# Antibody Fv variants against an AMIN-like domain-containing (lipo)protein from Actinokineospora

Target sequence: MTTLTALTAIRVGRHETFDRVVLDFTGPVPQVAHEFTDELISDPSGEIEWLTGSEFIQLTLQPAAAHDDAGNPTFPGPRKFRTRELANVQAVVVDGDFEGVLSVGLGLRVRTSVKVFDLASPNRLVIDVAH

Starting Fv, numbered sequentially within each chain: VH: QVQLVQSGAEVKKPGASVKVSCKASGYTFTKFLISWVRQAPGQGLEWMGVIRHDGDTEYAQKLQGRVTMTTDTSTSTAYMELRSLRSDDTAVYYCARNFRYYLDVWGQGTTVTVSS VL: DIQMTQSPSSLSASVGDRVTITCRASEDINIRLSWYQQKPGKAPKLLIYAAQLRQTGVPSRFSGSGSGTDFTLTISSLQPEDFATYYCQQSRKGSTFGQGTKLEIK

Folding the sequences together gives this model.
Amino acid sequence: MTTLTALTAIRVGRHETFDRVVLDFTGPVPQVAHEFTDELISDPSGEIEWLTGSEFIQLTLQPAAAHDDAGNPTFPGPRKFRTRELANVQAVVVDGDFEGVLSVGLGLRVRTSVKVFDLASPNRLVIDVAH
Amino acid sequence: QVQLVQSGAEVKKPGASVKVSCKASGYTFTKFLISWVRQAPGQGLEWMGVIRHDGDTEYAQKLQGRVTMTTDTSTSTAYMELRSLRSDDTAVYYCARNFRYYLDVWGQGTTVTVSS
Amino acid sequence: DIQMTQSPSSLSASVGDRVTITCRASEDINIRLSWYQQKPGKAPKLLIYAAQLRQTGVPSRFSGSGSGTDFTLTISSLQPEDFATYYCQQSRKGSTFGQGTKLEIK
Repeated sequence: MTTLTALTAIRVGRHETFDRVVLDFTGPVPQVAHEFTDELISDPSGEIEWLTGSEFIQLTLQPAAAHDDAGNPTFPGPRKFRTRELANVQAVVVDGDFEGVLSVGLGLRVRTSVKVFDLASPNRLVIDVAH
Repeated sequence: QVQLVQSGAEVKKPGASVKVSCKASGYTFTKFLISWVRQAPGQGLEWMGVIRHDGDTEYAQKLQGRVTMTTDTSTSTAYMELRSLRSDDTAVYYCARNFRYYLDVWGQGTTVTVSS
Repeated sequence: DIQMTQSPSSLSASVGDRVTITCRASEDINIRLSWYQQKPGKAPKLLIYAAQLRQTGVPSRFSGSGSGTDFTLTISSLQPEDFATYYCQQSRKGSTFGQGTKLEIK
């Protein structure tokens, strides 16, 4: 693998019954794992990451990066930002980007159901968090 | 090219101490934790503890009070010292790099033999 | 300490077989579960982390599943190089390994 798929955007949208978070990639959508947690962590050290929220989703994506081969950021947004337009998701953080592992945290008002799936054209990972 | 290279085999008597070194290369040492794991002959893996580069540690309850883990960031080296050795401390001792809490790169192992 | 119990303790199988190894935690560990392969005289090698993510370079015949207390490692079509001992590890509270599952050629 000579070039990792790279995160280029994080988009959000409020729907009638859920909040949608979309991660856009330059190439194949990576494997993903998610967990609900009381604390987000910063990779790779495992230090606590502070983010707005009462409950959290930690996403782990591999193989992926948020930088190009020269080390320049591919995601132009801030590392951490609020999502005031959403109902349950309050904030997003990119809390890890190392050695082909990309980590993204979501801060929630309340723990609800989540759906995670990928789509093509464009390649993207979708995270739907119920209200 | 991420690599952990451990110090050589040790033979110790009961009551002595042993200190095993683990030199990291190929990555930024201060961004990852180091765990220590041991394996007695013919037995399974036993987690001993984990250390962060600034000295913060967590040890397995069984070993609390007998184990000390340290680092030297100037040499990218982790150390594990086990005191008051007993014959049942005979094992291969591994260091491993944590990705969060998963052990993604392992050293080659250091055999410690405790005998009278 | 969280206890991790693997089943079976040992297993004989033939090349081409589908193999399933299970790991049960004494309490909820979410997805903080990893699987390791160890061959005699060698250090363990990470296969699966976060219950289901394959480490770089691990063949797709290895898969992991589960959350909470019950976890499974599956090898879909056994190869000669897969005969080894397999360990699970929880990382929710400190860390604990399962006792291991020795996979032998029949």

All structures and effects on binding described here are computed predictions, not measurements.

## CDR-H1 and the target loop around Pro44

Problem: Categorise VH Lys31Gln by prediction: affinity-enhancing, affinity-reducing, or affinity-neutral.

Solution: Affinity-neutral, as predicted. VH Lys31 rests against target Pro44 and makes a backbone hydrogen bond to Ser45, whereas glutamine only grazes these residues and Phe98. The lost contacts apparently matter little, and the starting design remains the parent.

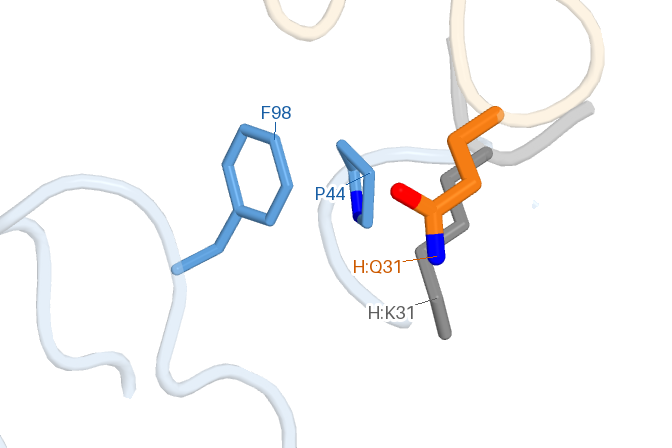
VH Lys31Gln beside target Pro44 and Phe98, with the old side chain gray, the new one orange and target residues blue. The close-ups each come from a single predicted structure, whose polar contacts are dashed; the text goes by what most predictions agree on, which may be fewer bonds.

## CDR-H3 and the VL loops

Problem: Is the variant combining VH Phe99Tyr and VL Asn30Glu/Ile31Trp expected to bind the target worse?

Solution: Yes, far worse, with no reliable pose predicted. In the parent, VH Phe99 sits against target Asp43, Pro44, Phe98 and Val101. VL Asn30 and Ile31 touch target Glu35, and the asparagine hydrogen-bonds to the target's Phe36 backbone. An added hydroxyl, an acid beside Glu35 or a bulky indole could each be responsible.

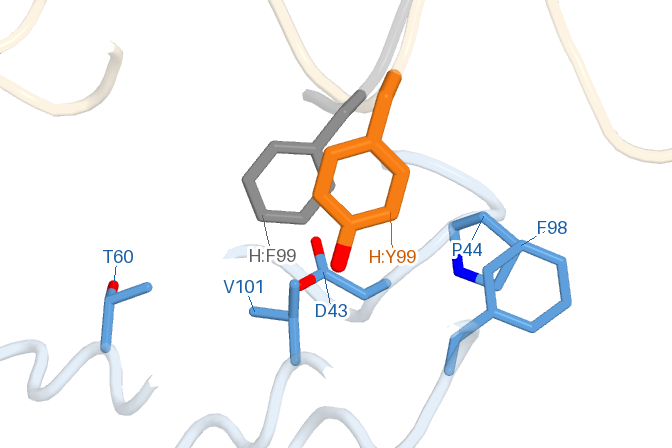
VH Phe99Tyr among target Asp43, Pro44, Phe98 and Val101.

Problem: Does VH Arg100Glu with VL Ile31Val/Arg54Lys weaken the modelled interaction with the target?

Solution: Yes, it weakens the modelled interaction greatly, leaving the binding mode uncertain. VH Arg100 forms a salt bridge with target Asp43, lies against Ile41 and hydrogen-bonds to Thr60, Ser103 and the Pro44 backbone. Reversing its charge is the likeliest cause, although the two conservative VL substitutions may contribute.

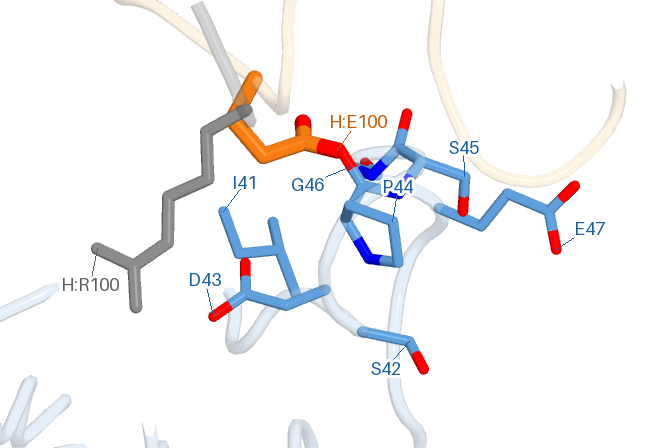
VH Arg100Glu overlaid on the parent's pose, near target Ile41, Asp43 and Pro44.

Problem: Categorise the predicted effect of VH Phe99Tyr with VL Asn30Gly/Arg32Gly: affinity-enhancing, affinity-reducing, or affinity-neutral.

Solution: Strongly affinity-reducing in the prediction, which yields no dependable pose. The glycines remove two side chains that meet target Glu35, including the VL Arg32 salt bridge, and may loosen CDR-L1. Their effect cannot be separated from that of the tyrosine.

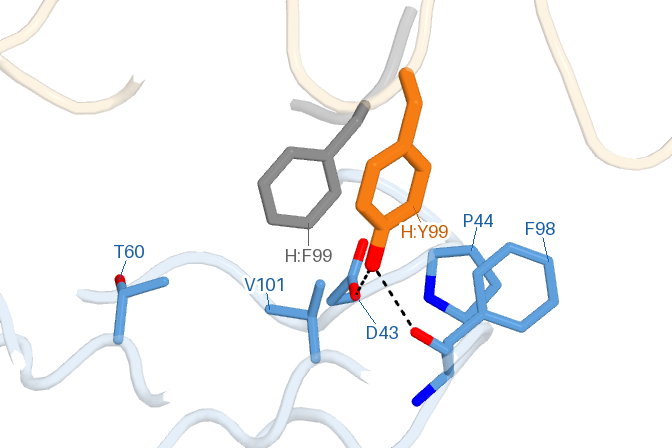
VH Phe99Tyr with target Asp43, Pro44, Thr60, Phe98 and Val101.

Problem: Is the VH Arg97Lys variant predicted to bind the target worse?

Solution: Yes, far worse, and the model cannot place the Fv with confidence. VH Arg97 forms a salt bridge with target Glu99, which also lies near the acidic VH Asp104. Lysine keeps the charge, so arginine's reach and its several hydrogen-bond donors probably matter here.

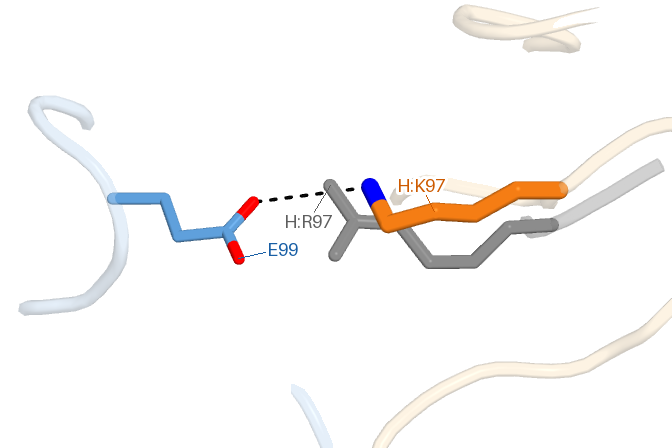
VH Arg97Lys beside target Glu99.

Problem: Does VH Phe99Lys weaken the computed interaction?

Solution: Yes, it weakens the computed interaction severely, and no trustworthy pose emerges. Despite neighbouring target Asp43, this patch is largely nonpolar, formed by Pro44, Phe98 and Val101. A flexible, charged chain is probably a poor replacement for a flat hydrophobic ring.

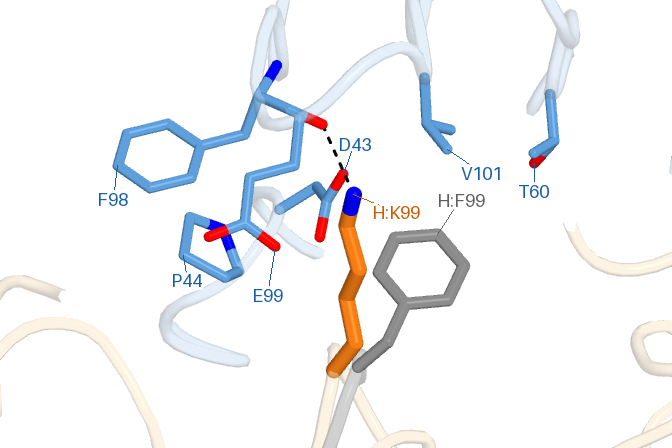
VH Phe99Lys near target Asp43, Pro44, Phe98, Glu99 and Val101.

Problem: Categorise VL Arg54Lys by prediction: affinity-enhancing, affinity-reducing, or affinity-neutral.

Solution: Predicted to be affinity-neutral. Both residues hydrogen-bond to target Gln31 through their own backbone, which likely explains the tolerance. This substitution is therefore an unlikely cause of the earlier loss alongside VH Arg100Glu. The parent is still the starting design.

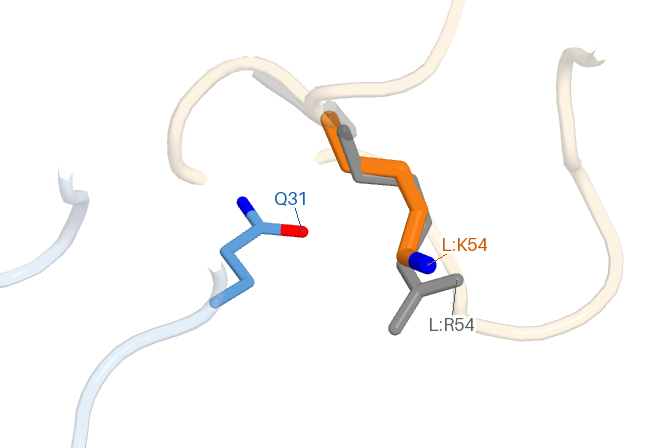
VL Arg54Lys beside target Gln31.

## CDR-H1 near target Phe98

Problem: Is the VH Phe32Thr variant expected to bind the target worse?

Solution: No, it is expected to bind better, and it becomes the parent. Phenylalanine touches target Pro44 and Phe98, while threonine keeps only Phe98. However, VH Lys31 now also reaches target Phe98, and VL Asn30 gains a hydrogen bond to target Glu35. The smaller side chain may let the Fv settle differently.

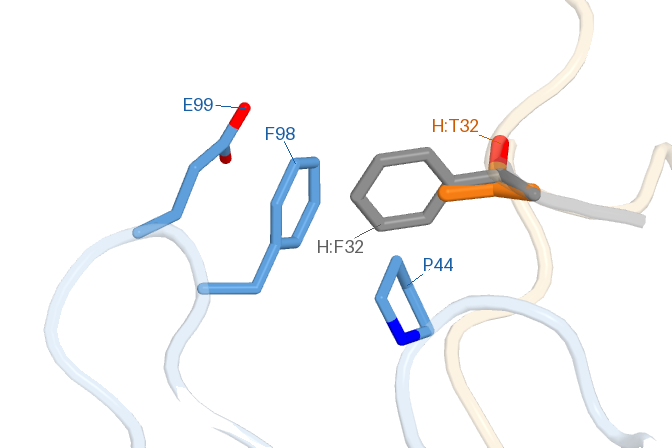
VH Phe32Thr near target Pro44, Phe98 and Glu99.

Problem: Does VH Lys31Asp weaken the modelled interaction?

Solution: No, the modelled interaction is essentially unaffected, and lysine stays. Both residues lie against target Pro44 and Phe98. With positive, neutral and negative side chains performing alike, charge seems unimportant here.

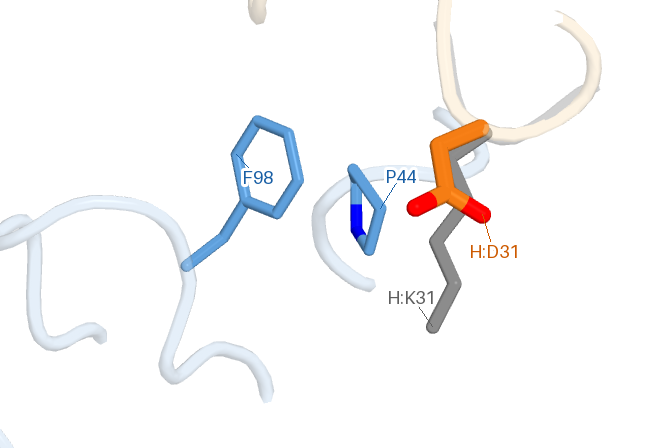
VH Lys31Asp beside target Pro44 and Phe98.

## CDR-H3 and the target strand from Gln31 to Thr37

Problem: Categorise the predicted effect of VH Phe99Trp with VL Ile31Leu/Arg32Phe: affinity-enhancing, affinity-reducing, or affinity-neutral.

Solution: Strongly affinity-reducing by prediction, with no convincing pose. Tryptophan may crowd the VH Phe99 site, leucine reshapes the VL contact with target Ala33, His34 and Glu35, and phenylalanine cannot form a salt bridge to Glu35. Any of these could contribute.

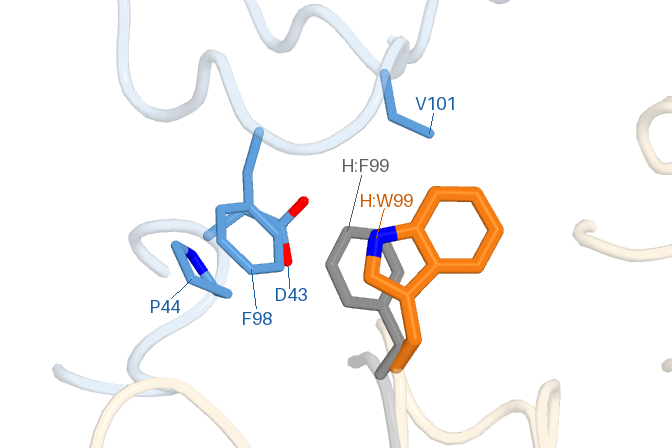
VH Phe99Trp overlaid on the parent's pose, among target Asp43, Pro44, Phe98 and Val101.

Problem: Is the VL Arg32Lys variant predicted to bind the target worse?

Solution: Yes, worse. Lysine preserves the salt bridge to target Glu35, and VH Arg100 even gains contact with target Thr60, so the contacts do not explain the decline. Arginine's broader charged group may pair better with the carboxylate, and it stays.

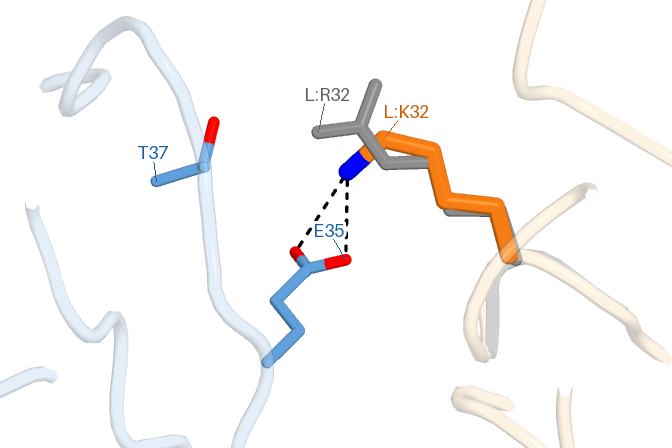
VL Arg32Lys near target Glu35 and Thr37.

Problem: Does VH Tyr102Trp weaken the computed interaction?

Solution: No, the computed interaction tightens, making this the new parent. Tyrosine just brushes target Val101, and tryptophan just brushes Thr60. Nearby, VH Arg100 gains a backbone hydrogen bond to target Pro44 while losing its packing against Asp43. The benefit may be indirect, through the shape of CDR-H3.

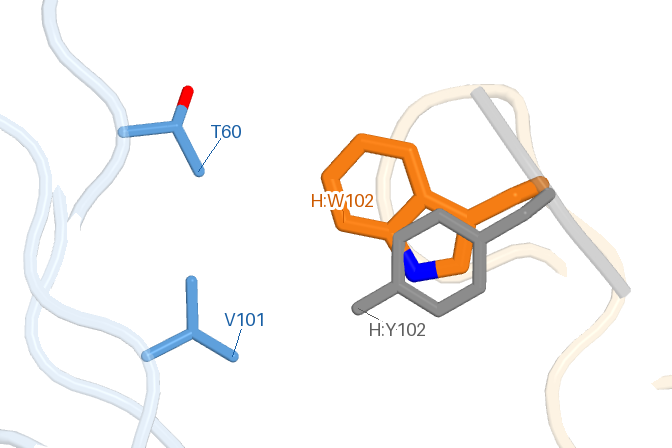
VH Tyr102Trp near target Thr60 and Val101.

Problem: Categorise VL Leu53Thr by prediction: affinity-enhancing, affinity-reducing, or affinity-neutral.

Solution: Predicted to be strongly affinity-reducing, leaving the complex poorly defined. VL Leu53 nestles against target Gln31, Val32, Ala33 and Thr60. The shorter, more polar threonine probably cannot cover this strand surface.

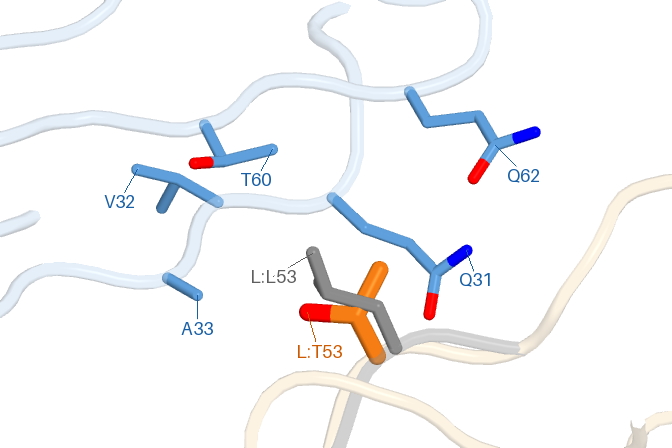
VL Leu53Thr near target Gln31, Val32, Ala33, Thr60 and Gln62.

Problem: Is the variant combining VH Arg97Tyr/Phe99Tyr and VL Arg32Trp expected to bind the target worse?

Solution: Yes, far worse, and no credible pose is predicted. Uncharged rings replace the arginines paired with target Glu99 and Glu35, while the VH Phe99 ring gains a hydroxyl. Losing two salt bridges is a plausible cause, though no substitution here is tested alone.

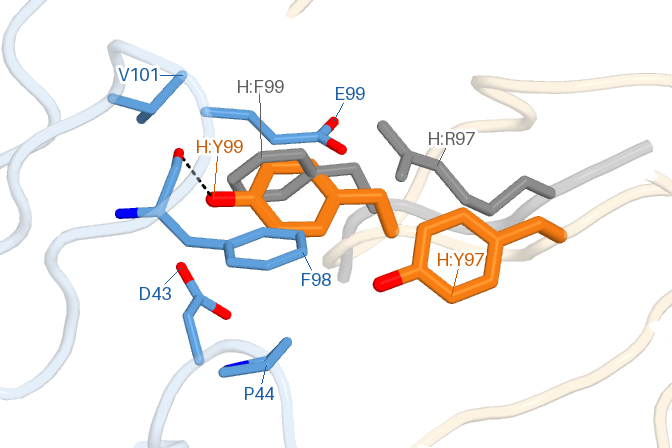
VH Arg97Tyr/Phe99Tyr near target Asp43, Pro44, Phe98, Glu99 and Val101.

## CDR-H1, CDR-L1 and CDR-L2

Problem: Does VH Thr32Phe/Leu33Pro with VL Asn30Arg weaken the modelled interaction?

Solution: No, the modelled interaction tightens, and all three substitutions enter the parent. The restored VH Phe32 touches target Pro44, as threonine does by this stage. VH Pro33 presses against target Ser45, which leucine only skims. VL Arg30 exchanges asparagine's contacts with target Glu35 and Phe36 for packing and a hydrogen bond at Thr37.

Elsewhere, VH His53 gains packing and a hydrogen bond with target Glu47, and VL Ile31 gains contact with target Ala33. The credit belongs to the combination, which shows that threonine is not required at VH position 32.

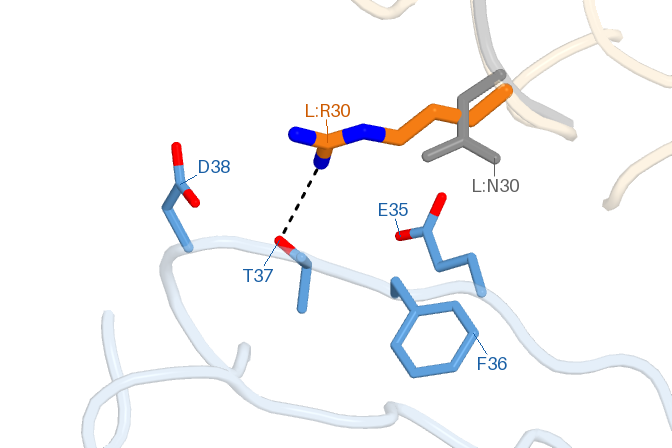
VL Asn30Arg near target Glu35, Phe36, Thr37 and Asp38.

Problem: Categorise VL Arg30His by prediction: affinity-enhancing, affinity-reducing, or affinity-neutral.

Solution: Affinity-neutral, as modelled, so arginine stays. Histidine gives up target Thr37 and makes only glancing contact with Glu35 and Phe36. VL Arg32 picks up a hydrogen bond to target Thr37, which may compensate.

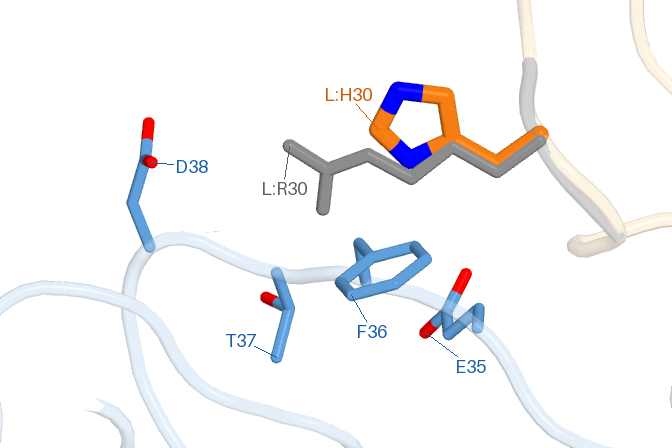
VL Arg30His near target Glu35, Phe36, Thr37 and Asp38.

Problem: Is the VL Leu53Trp variant predicted to bind the target worse?

Solution: Yes, far worse. Tryptophan still meets target Gln31, Val32 and Ala33 but loses Thr60. VL Ile31 loses target Ala33 and His34, and VL Gln52 loses its hydrogen bond to the target's Val32 backbone. VL Tyr49 gains contacts with target Gln62, apparently too little to compensate. Taken with the threonine result, this suggests a site that suits leucine's size and shape.

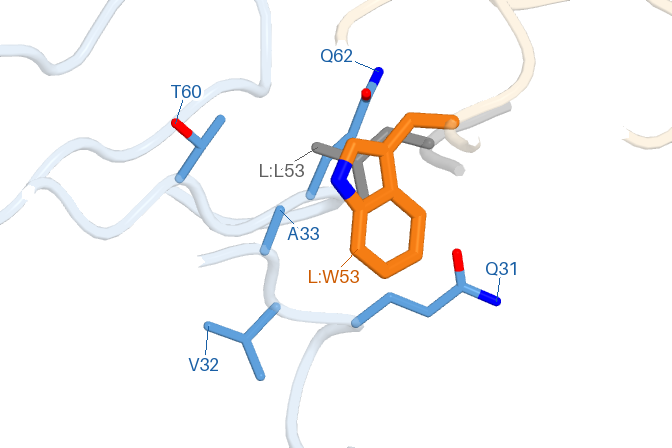
VL Leu53Trp near target Gln31, Val32, Ala33, Thr60 and Gln62.

## What the target wants from a binder

The best design carries VH Leu33Pro/Tyr102Trp and VL Asn30Arg, with VH position 32 back to phenylalanine. Its interface is modelled with confidence, and it is predicted to bind far better than the starting Fv.

Final Fv: VH: QVQLVQSGAEVKKPGASVKVSCKASGYTFTKFPISWVRQAPGQGLEWMGVIRHDGDTEYAQKLQGRVTMTTDTSTSTAYMELRSLRSDDTAVYYCARNFRYWLDVWGQGTTVTVSS VL: DIQMTQSPSSLSASVGDRVTITCRASEDIRIRLSWYQQKPGKAPKLLIYAAQLRQTGVPSRFSGSGSGTDFTLTISSLQPEDFATYYCQQSRKGSTFGQGTKLEIK

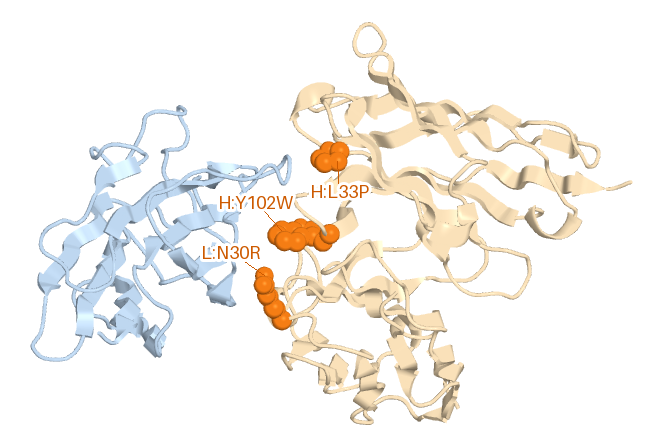
The final complex, with the target pale blue, the Fv pale orange and side chains that differ from the start as orange spheres.

The predictions favor arginines facing the target's acids: VH Arg97 at Glu99, VL Arg32 at Glu35 and VH Arg100 at Asp43. Even lysine falls short at the first two, while the third is altered only in combination. They also favor two well-fitted hydrophobic side chains: VH Phe99 against target Pro44, Phe98 and Val101, and VL Leu53 against target Gln31, Val32, Ala33 and Thr60.

Around these anchors, the predictions favor VH Trp102 and the combination of VH Phe32, VH Pro33 and VL Arg30. VH position 31 and VL positions 30 and 54 tolerate some variation. The changes they disfavor are replacing the salt-bridging arginines, putting lysine at VH position 99, and making VL position 53 either smaller and polar or much bulkier.